The target was the uncharacterized protein YggN from Escherichia coli O6:H1.

Target sequence: MMRKMLLAAALSVTAMTAHADYQCSVTPRDDVIVSPQTVQVKGENGNLVITPDGNVMYNGKQYSLNAAQREQAKDYQAELRSTLPWIDEGAKSRVEKARIALDKIIVQEMGESSKMRSRLTKLDAQLKEQMNRIIETRSDGLTFHYKAIDQVRAEGQQLVNQAMGGILQDSINEMGAKAVLKSGGNPLQNVLGSLGGLQSSIQTEWKKQEKDFQQFGKDVCSRVVTLEDSRKALVGNLK

Starting minibinder sequence: NNNDDGETDDEKMIKEKLLKFIQALIKFLLLPIDRVYKFFGRGDITYEDAEELAKEFVEELRKML

In silico complex, binder last:
């Protein structure tokens, strides 16, 4: 009876495979709260609390563990402690690389004084602030908020849509001014040339960055799958 | 309905190119959120306002020229 479950998943994946193969086999269903004393995994799979020593409380019950179980618990909580910062740093590094690349395109196609630069810098800061809602850093640790992912995607889209009018108005003013100042030129053809340069340069850079982001996303998925397998094995061995 | 009698062939070309620019820019700006966290969530990039923005761009350009 795996076929019917596959068909339902394929229907969902069909809607998403219009975006290539970016779906992970695991969807996070728990928050992860990291502090010096514990790692807590809390959500749809219950409330799991693990110390660095490998002591385990699950759904309010303290468990007695043998040596293999304790080592399994130690490894799982340590892997969460290393994986979440790696995701956060890896994502932010790539976001910054993308910001720098887009800014270079704007400088090349519109000039160093383009007002688009400050608008895009402000928007980038707002988008990064949204991303911090997924992995929230505290002075004593961090929290992964699994429910924030869909909220950040929706609100990030809204921020871009709201900013687009101003970005386009700056583009119009700057392209129009350059087209008028260019003696003997056809203003509409000059605007077409500038739009073509921007569109082509952004598209080409998007293809480069998208390949790197796709590979990073696959690496994140691989580690998340391993973590989920570890969680299932740990919880399944609790007696 | 970009085909009322007031549009020139050049203006239609600008609207088409502008639409492609808007789409490329939106995709690029959302790339980090969409691609890095896609494996944990769902959602498609939308262009709900792109055609209206393209019309506004052409009208502003007419005022300049």
């Amino acid at each position: 009876m795996m076929r019917k479950m596959l068909l339902a998943a394929a229907l969902s994946v069909t809607a998403m495979t219009a975006h290539a193969d970016y779906q992970c086999s695991v969807t996070p269903r728990d928050d992860v709260i990291v502090s010096p004393q514990t790692v807590q995994v809390k959500g749809e799979n219950g409330n799991l609390v693990i110390t660095p020593d490998g002591n385990v409380m699950y759904n309010g019950k303290q468990y007695s563990l043998n040596a293999a179980q304790r080592e399994q618990a130690k490894d799982y909580q340590a892997e969460l402690r290393s994986t979440l910062p790696w995701i956060d740093e890896g994502a932010k590094s790539r976001v910054e690389k993308a910001r720098i690349a887009l800014d270079k395109i704007i400088v090349q196609e519109m000039g160093e004084s383009s007002k688009m630069r400050s608008r895009l810098t402000k928007l980038d800061a707002q988008l990064k602030e949204q991303m911090n809602r997924i992995i929230e850093t505290r002075s004593d640790g961090l929290t992964f908020h699994y429910k924030a992912i869909d909220q950040v995607r929706a609100e990030g889209q809204q921020l871009v849509n709201q900013a687009m009018g101003g970005i386009l108005q700056d583009s119009i003013n700057e392209m129009g001014a350059k087209a008028v100042l260019k003696s003997g030129g056809n203003p509409l053809q000059n605007v077409l040339g500038s739009l073509g340069g921007l569109q082509s340069s952004i598209q080409t850079e998007w293809k480069k960055q998208e390949k790197d982001f796709q590979q990073f996303g696959k690496d994140v998925c691989s580690r998340v799958v391993t973590l989920e397998d570890s969680r299932k094995a740990l919880v399944g061995n609790l007696k | 309905n970009n085909n009322d009698d007031g549009e020139t062939d050049d203006e239609k070309m600008i609207k088409e190119k502008l639409l492609k620019f808007i789409q490329a820019l939106i995709k690029f700006l959302l790339l980090p959120i969409d691609r890095v966290y896609k494996f944990f969530g769902r959602g498609d990039i939308t262009y709900e306002d792109a055609e209206e923005l393209a019309k506004e761009f052409v009208e502003e350009l007419r005022k300049m020229l």

All structures and binding outcomes here were predicted by computation, not measured.

## Variant 1: Ile14Leu, Leu29Ile

Incorporating Ile14Leu and Leu29Ile into the binder's first helix left predicted affinity about the same. Position 14 lost target Leu188, and position 29 lost target Leu120 and Val160. Both still touched other target leucines, which may have sufficed. The starting design remained the baseline, which changed only when a variant improved on it.

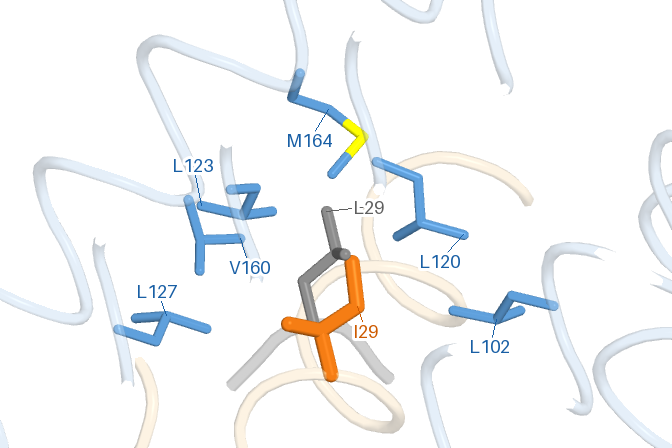
Leu29Ile, with the old side chain gray, the new one orange, and target residues including Leu102 and Leu123 blue. These views use one predicted model apiece and draw its polar contacts as dashes; only those that persist from model to model count as bonds in the text.

## Variant 2: Phe21Met

The Phe21Met variant seemed, in the model, to bind about as strongly as the baseline. Methionine kept target Leu195, Leu198 and Gln199 but gave up Leu168 and Ile202. A flexible nonpolar chain apparently could stand in for the ring.

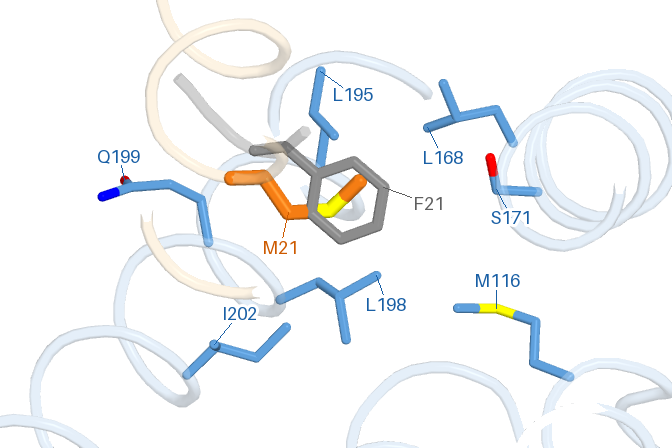
Phe21Met with target Leu168, Leu195, Leu198 and Ile202.

## Variant 3: Lys17Glu, Met64Gln

Lys17Glu with Met64Gln versus the baseline: predicted worse. Lys17 had lain against target Leu195 and Gly196, and Met64, in the second helix, against target Ile172, Asn173 and Gly176. The variant could not be placed reliably, so contacts could not show which replacement mattered.

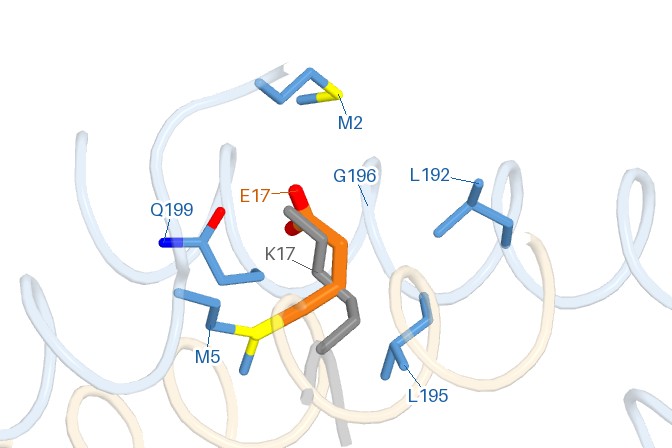
Lys17Glu with target Leu192, Leu195 and Gly196.

## Variant 4: Phe21Asp, Leu30Gln

Incorporating Phe21Asp and Leu30Gln sharply reduced predicted affinity, and no dependable pose emerged. Phe21 had sat among target Leu168, Leu195, Leu198 and Ile202, and Leu30 against target Gly156, Gln157 and Val160. Burying a charge among leucines was probably costly, though the polar glutamine may also have contributed.

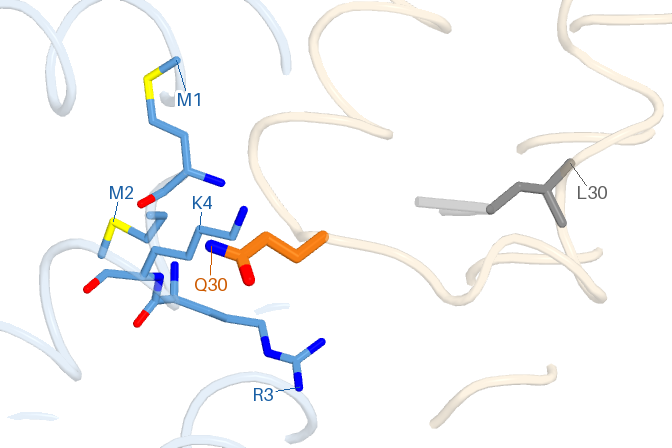
Leu30Gln, with the old binder overlaid on the new pose, and target Met1, Met2, Arg3 and Lys4.

## Variant 5: Leu18Ile, Pro32Gln

The variant with Leu18Ile and Pro32Gln appeared to match the baseline in modelled binding. The pose shifted, and Ile18 added target Leu168, Ser171 and Ile172, while Gln32 exchanged target Val95 for Ala98. Losses elsewhere, including binder Asp10's hydrogen bond to target Gln189, may have offset the gains.

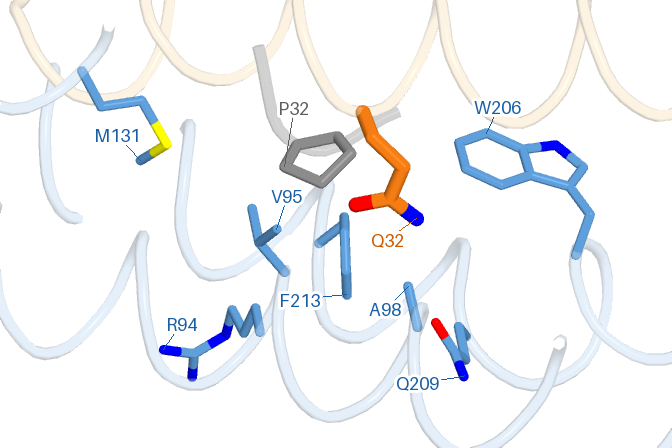
Pro32Gln with target Val95, Ala98 and Phe213.

## Variant 6: Leu30Thr, Ile33Gln, Arg35Lys

Leu30Thr, Ile33Gln and Arg35Lys versus the baseline: predicted far worse, with no trustworthy pose. Ile33 had rested on target Met131, Val152 and Arg153, and Arg35 had formed a salt bridge with target Glu210. Since lysine kept the charge, added polarity at positions 30 and 33 seemed the likelier cause.

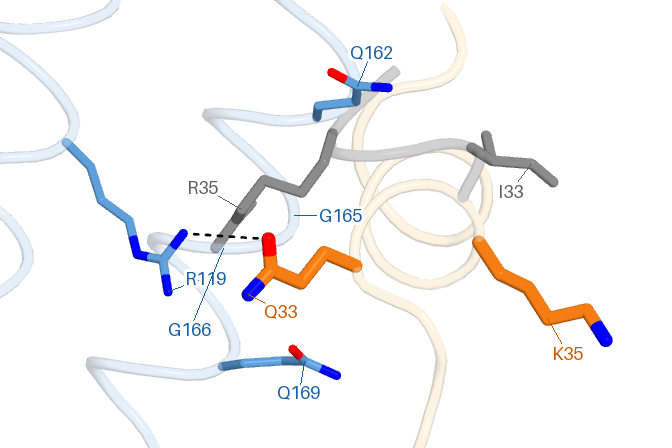
Ile33Gln and Arg35Lys, with the old binder overlaid on the new pose, and target Arg119, Gln162 and Gln169.

## Variant 7: Phe28Leu, Arg35Gln

Incorporating Phe28Leu and Arg35Gln probably reduced predicted affinity. The smaller Leu28 retained target Leu102 and Trp206 but no longer reached Ala98, Ile202 or Glu205. Gln35 traded the salt bridge with target Glu210 for a hydrogen bond to target His19. Either loss could have mattered.

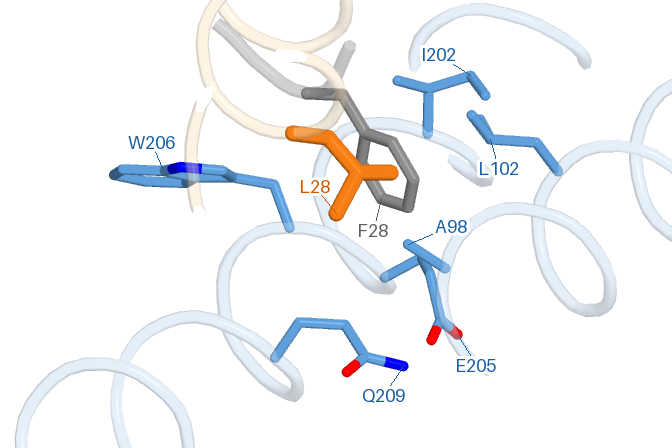
Phe28Leu with target Ala98, Leu102, Ile202 and Trp206.

## Variant 8: Tyr37Met

The Tyr37Met variant was predicted to bind slightly more strongly and became the baseline. Late in the first helix, tyrosine had touched target Ile87 and Ile134, whereas methionine met Ile149 and Arg153. Its flexible chain may have fitted this region more easily than a rigid ring.

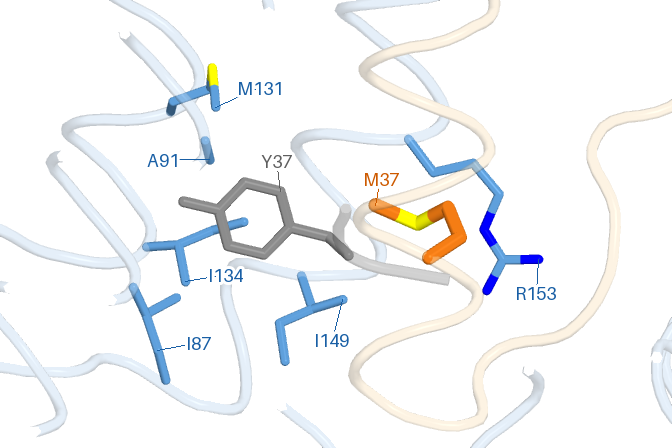
Tyr37Met with target Ile87, Ile134, Ile149 and Arg153.

## Variant 9: Arg35Ser, Phe39Ala, Phe57Ile

Arg35Ser, Phe39Ala and Phe57Ile versus the new baseline: predicted roughly equivalent. Ser35 lost the salt bridge to target Glu210, Ala39 lost target Phe213 and Phe216, and Ile57 kept target Leu168 and Ile172. The bridge and both binder rings thus appeared dispensable here.

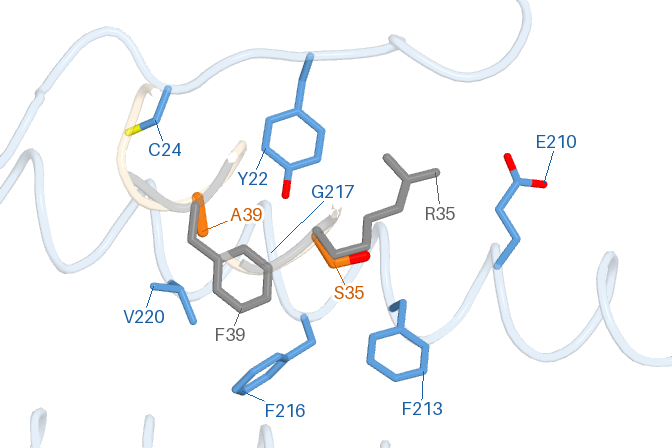
Phe39Ala and Arg35Ser with target Glu210, Phe213 and Phe216.

## Variant 10: Leu25Met, Phe40Tyr, Met64Thr

Incorporating Leu25Met, Phe40Tyr and Met64Thr greatly reduced predicted affinity and left the pose uncertain. Leu25 had contacted target Leu102 and Met164; Phe40, target Pro28, Phe144 and Ile149; and Met64, target Ile172. New hydroxyls may have suited these nonpolar surfaces poorly, but no replacement was tested alone.

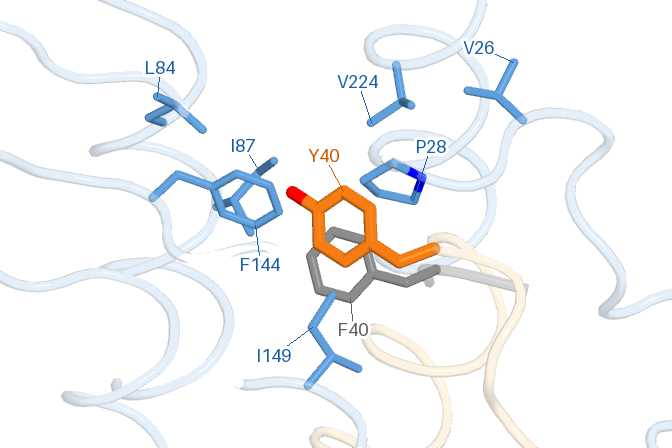
Phe40Tyr with target Pro28, Phe144 and Ile149.

## Variant 11: Ala24Met

In the model, the Ala24Met variant seemed to bind less strongly than the baseline. Alanine had tucked against target Ile202, while methionine extended to Gln203 and Trp206. Binder Phe21 lost target Leu195, and binder Lys27 lost its backbone hydrogen bond to target Trp206, suggesting that the bulk displaced neighbours.

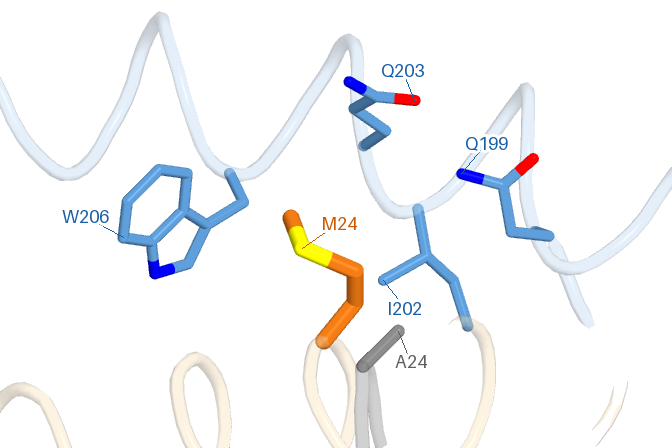
Ala24Met with target Ile202, Gln203 and Trp206.

## Variant 12: Arg42Gly, Phe57Ile

Arg42Gly with Phe57Ile versus the baseline: predicted worse, without a reliable pose. In the binder's loop, Arg42 had formed a salt bridge with target Asp150 and a hydrogen bond to target Tyr146's backbone. Because variant 9 tolerated Phe57Ile, losing these links or loosening the loop seemed the likelier explanation.

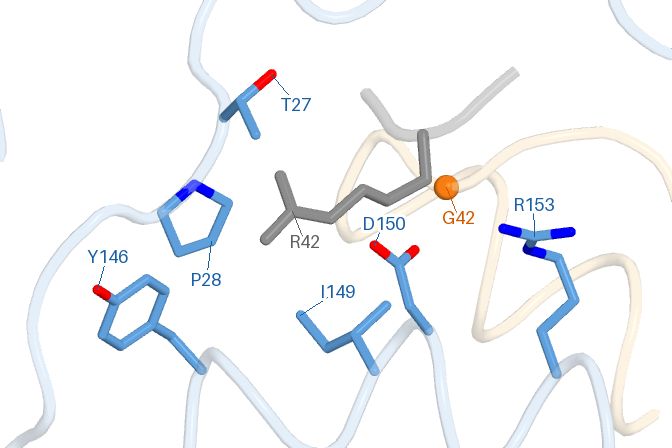
Arg42Gly with target Tyr146, Ile149 and Asp150.

## Variant 13: Leu18Ile, Phe21Met, Phe57Ile

Incorporating Leu18Ile, Phe21Met and Phe57Ile lowered predicted affinity, and the binder's placement became unclear. Each replacement had appeared in a neutral variant. Both phenylalanines had touched target Leu168, and Leu18 had shared target Leu195 with Phe21, so changing all three may have removed overlapping support.

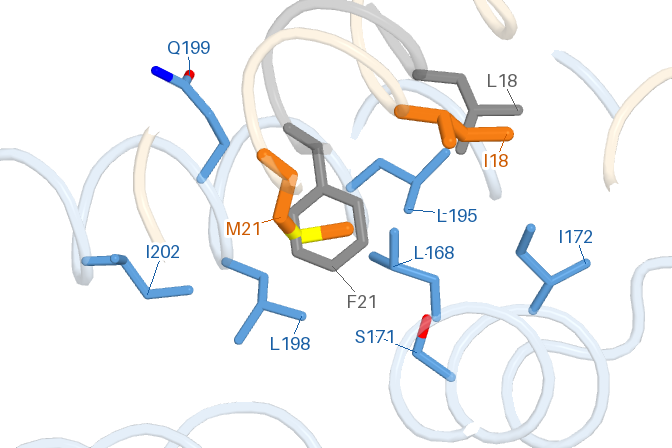
Phe21Met and Leu18Ile with target Leu168, Leu195 and Ile202.

## Variant 14: Lys17Glu, Ile22Leu, Pro32Leu

The variant with Lys17Glu, Ile22Leu and Pro32Leu was predicted to bind far more strongly and became the baseline. Positions 17 and 22 kept their partners, while Leu32 added target Ala98 and Phe213 to Val95. The pose shifted, bringing binder Leu18 onto target Leu168 and Ser171.

Leucine may have both steadied the helix and filled a nonpolar patch. Glutamine there had brought no gain in variant 5, so merely removing proline seemed insufficient. Still, no single replacement could be credited. The presence of Lys17Glu here made Met64Gln the likelier problem in variant 3.

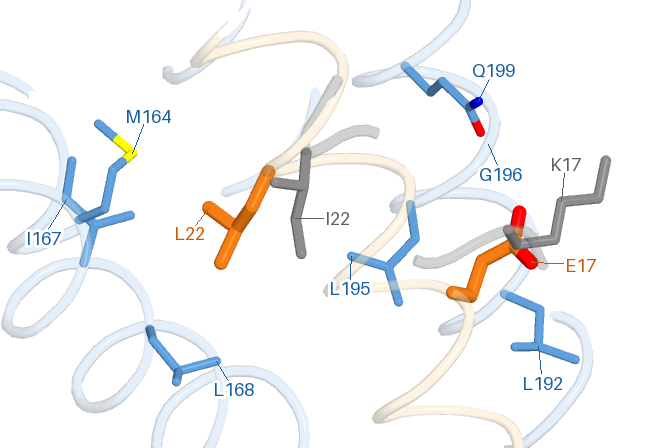
Lys17Glu and Ile22Leu with target Leu168, Leu192 and Leu195.

## Variant 15: Phe28Tyr, Gly43Glu, Glu48Thr

Phe28Tyr, Gly43Glu and Glu48Thr versus the baseline: predicted worse. Tyr28 hydrogen-bonded to target Gln209 but left Ala98, Leu102 and Glu205, perhaps because its hydroxyl favoured polar surroundings. Glu43 made a backbone hydrogen bond to target Arg153, and Thr48 only grazed the target, though neither could be excluded as a cause.

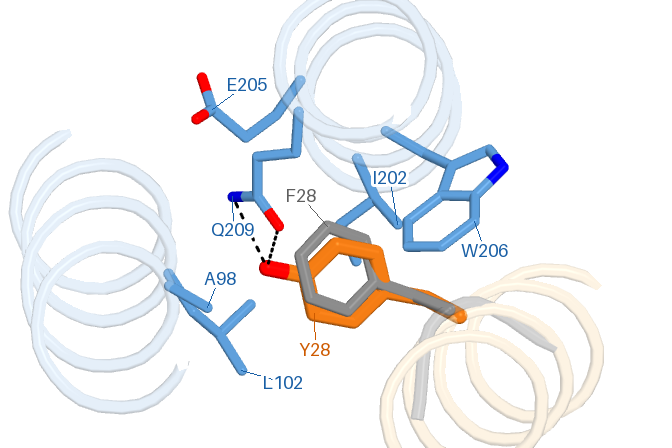
Phe28Tyr with target Ala98, Leu102, Trp206 and Gln209.

## Variant 16: Ile45Met, Phe57Val

Incorporating Ile45Met and Phe57Val slightly boosted predicted affinity, and both were carried forward. Loop position 45, previously without a steady partner, now brushed target Gln157, while position 57 stayed on target Asn161. These contacts explained little, although binder Tyr47 gained a possibly helpful hydrogen bond to target Glu210.

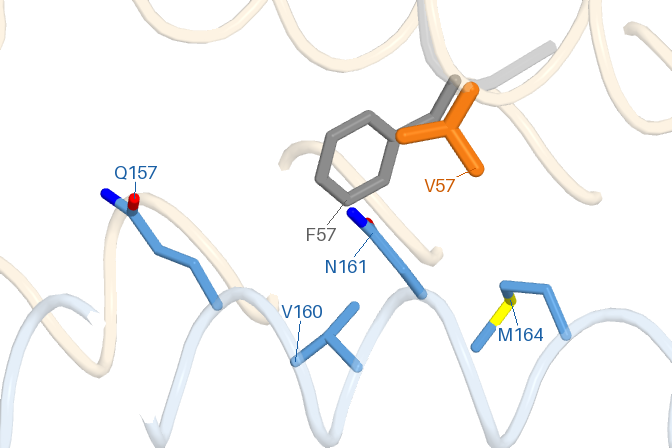
Phe57Val with target Gln157, Asn161 and Met164.

## Variant 17: Phe40Met

The Phe40Met variant appeared weaker than the baseline in computed binding and was dropped. Methionine kept target Ile87, Ile134, Ile135 and Ile149 but lost Ala91 and Phe144. This pocket apparently preferred the breadth of a nonpolar ring.

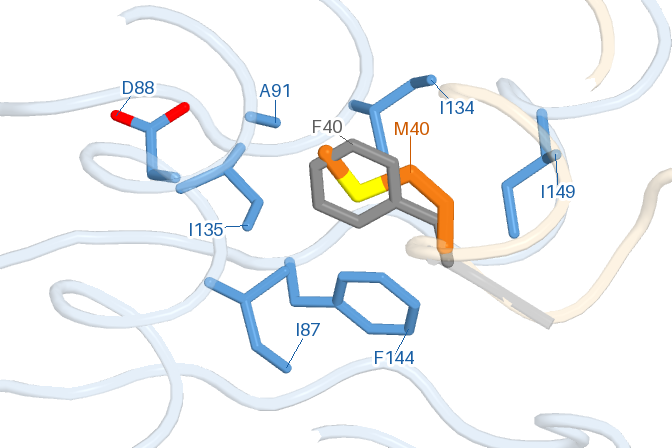
Phe40Met with target Ile87, Ala91, Phe144 and Ile149.

## Resulting design and target preferences

Variant 16 was the best overall, predicted to bind far better than the start. It carried Lys17Glu, Ile22Leu, Pro32Leu, Tyr37Met, Ile45Met and Phe57Val.

Final sequence: NNNDDGETDDEKMIKEELLKFLQALIKFLLLLIDRVMKFFGRGDMTYEDAEELAKEVVEELRKML

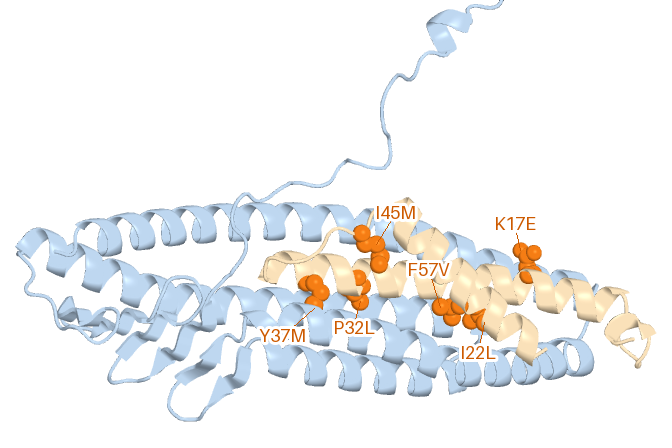
The final complex, with the target pale blue, the binder pale orange, and side chains differing from the start as orange spheres.

The predictions favoured a long nonpolar face on the binder's first helix. Phenylalanine did best at position 40, beside target Phe144, and probably at 28, between target Leu102 and Trp206. Position 21 suited a large hydrophobe, and 25, 29, 30 and 33 appeared to suit aliphatic chains. The best design placed Leu32 against target Val95 and Phe213, and Met37 against target Ile149. It also kept a small Ala24, a nonpolar Met64, and Arg42 paired with target Asp150. Binder positions 35, 39 and 57 tolerated smaller residues in at least one setting.

The predictions disfavoured bulk at position 24 and, judging from combined replacements, polar groups at 21, 28, 30, 33, 40 or 64, glycine at 42, and several conservative changes stacked around one hydrophobic patch.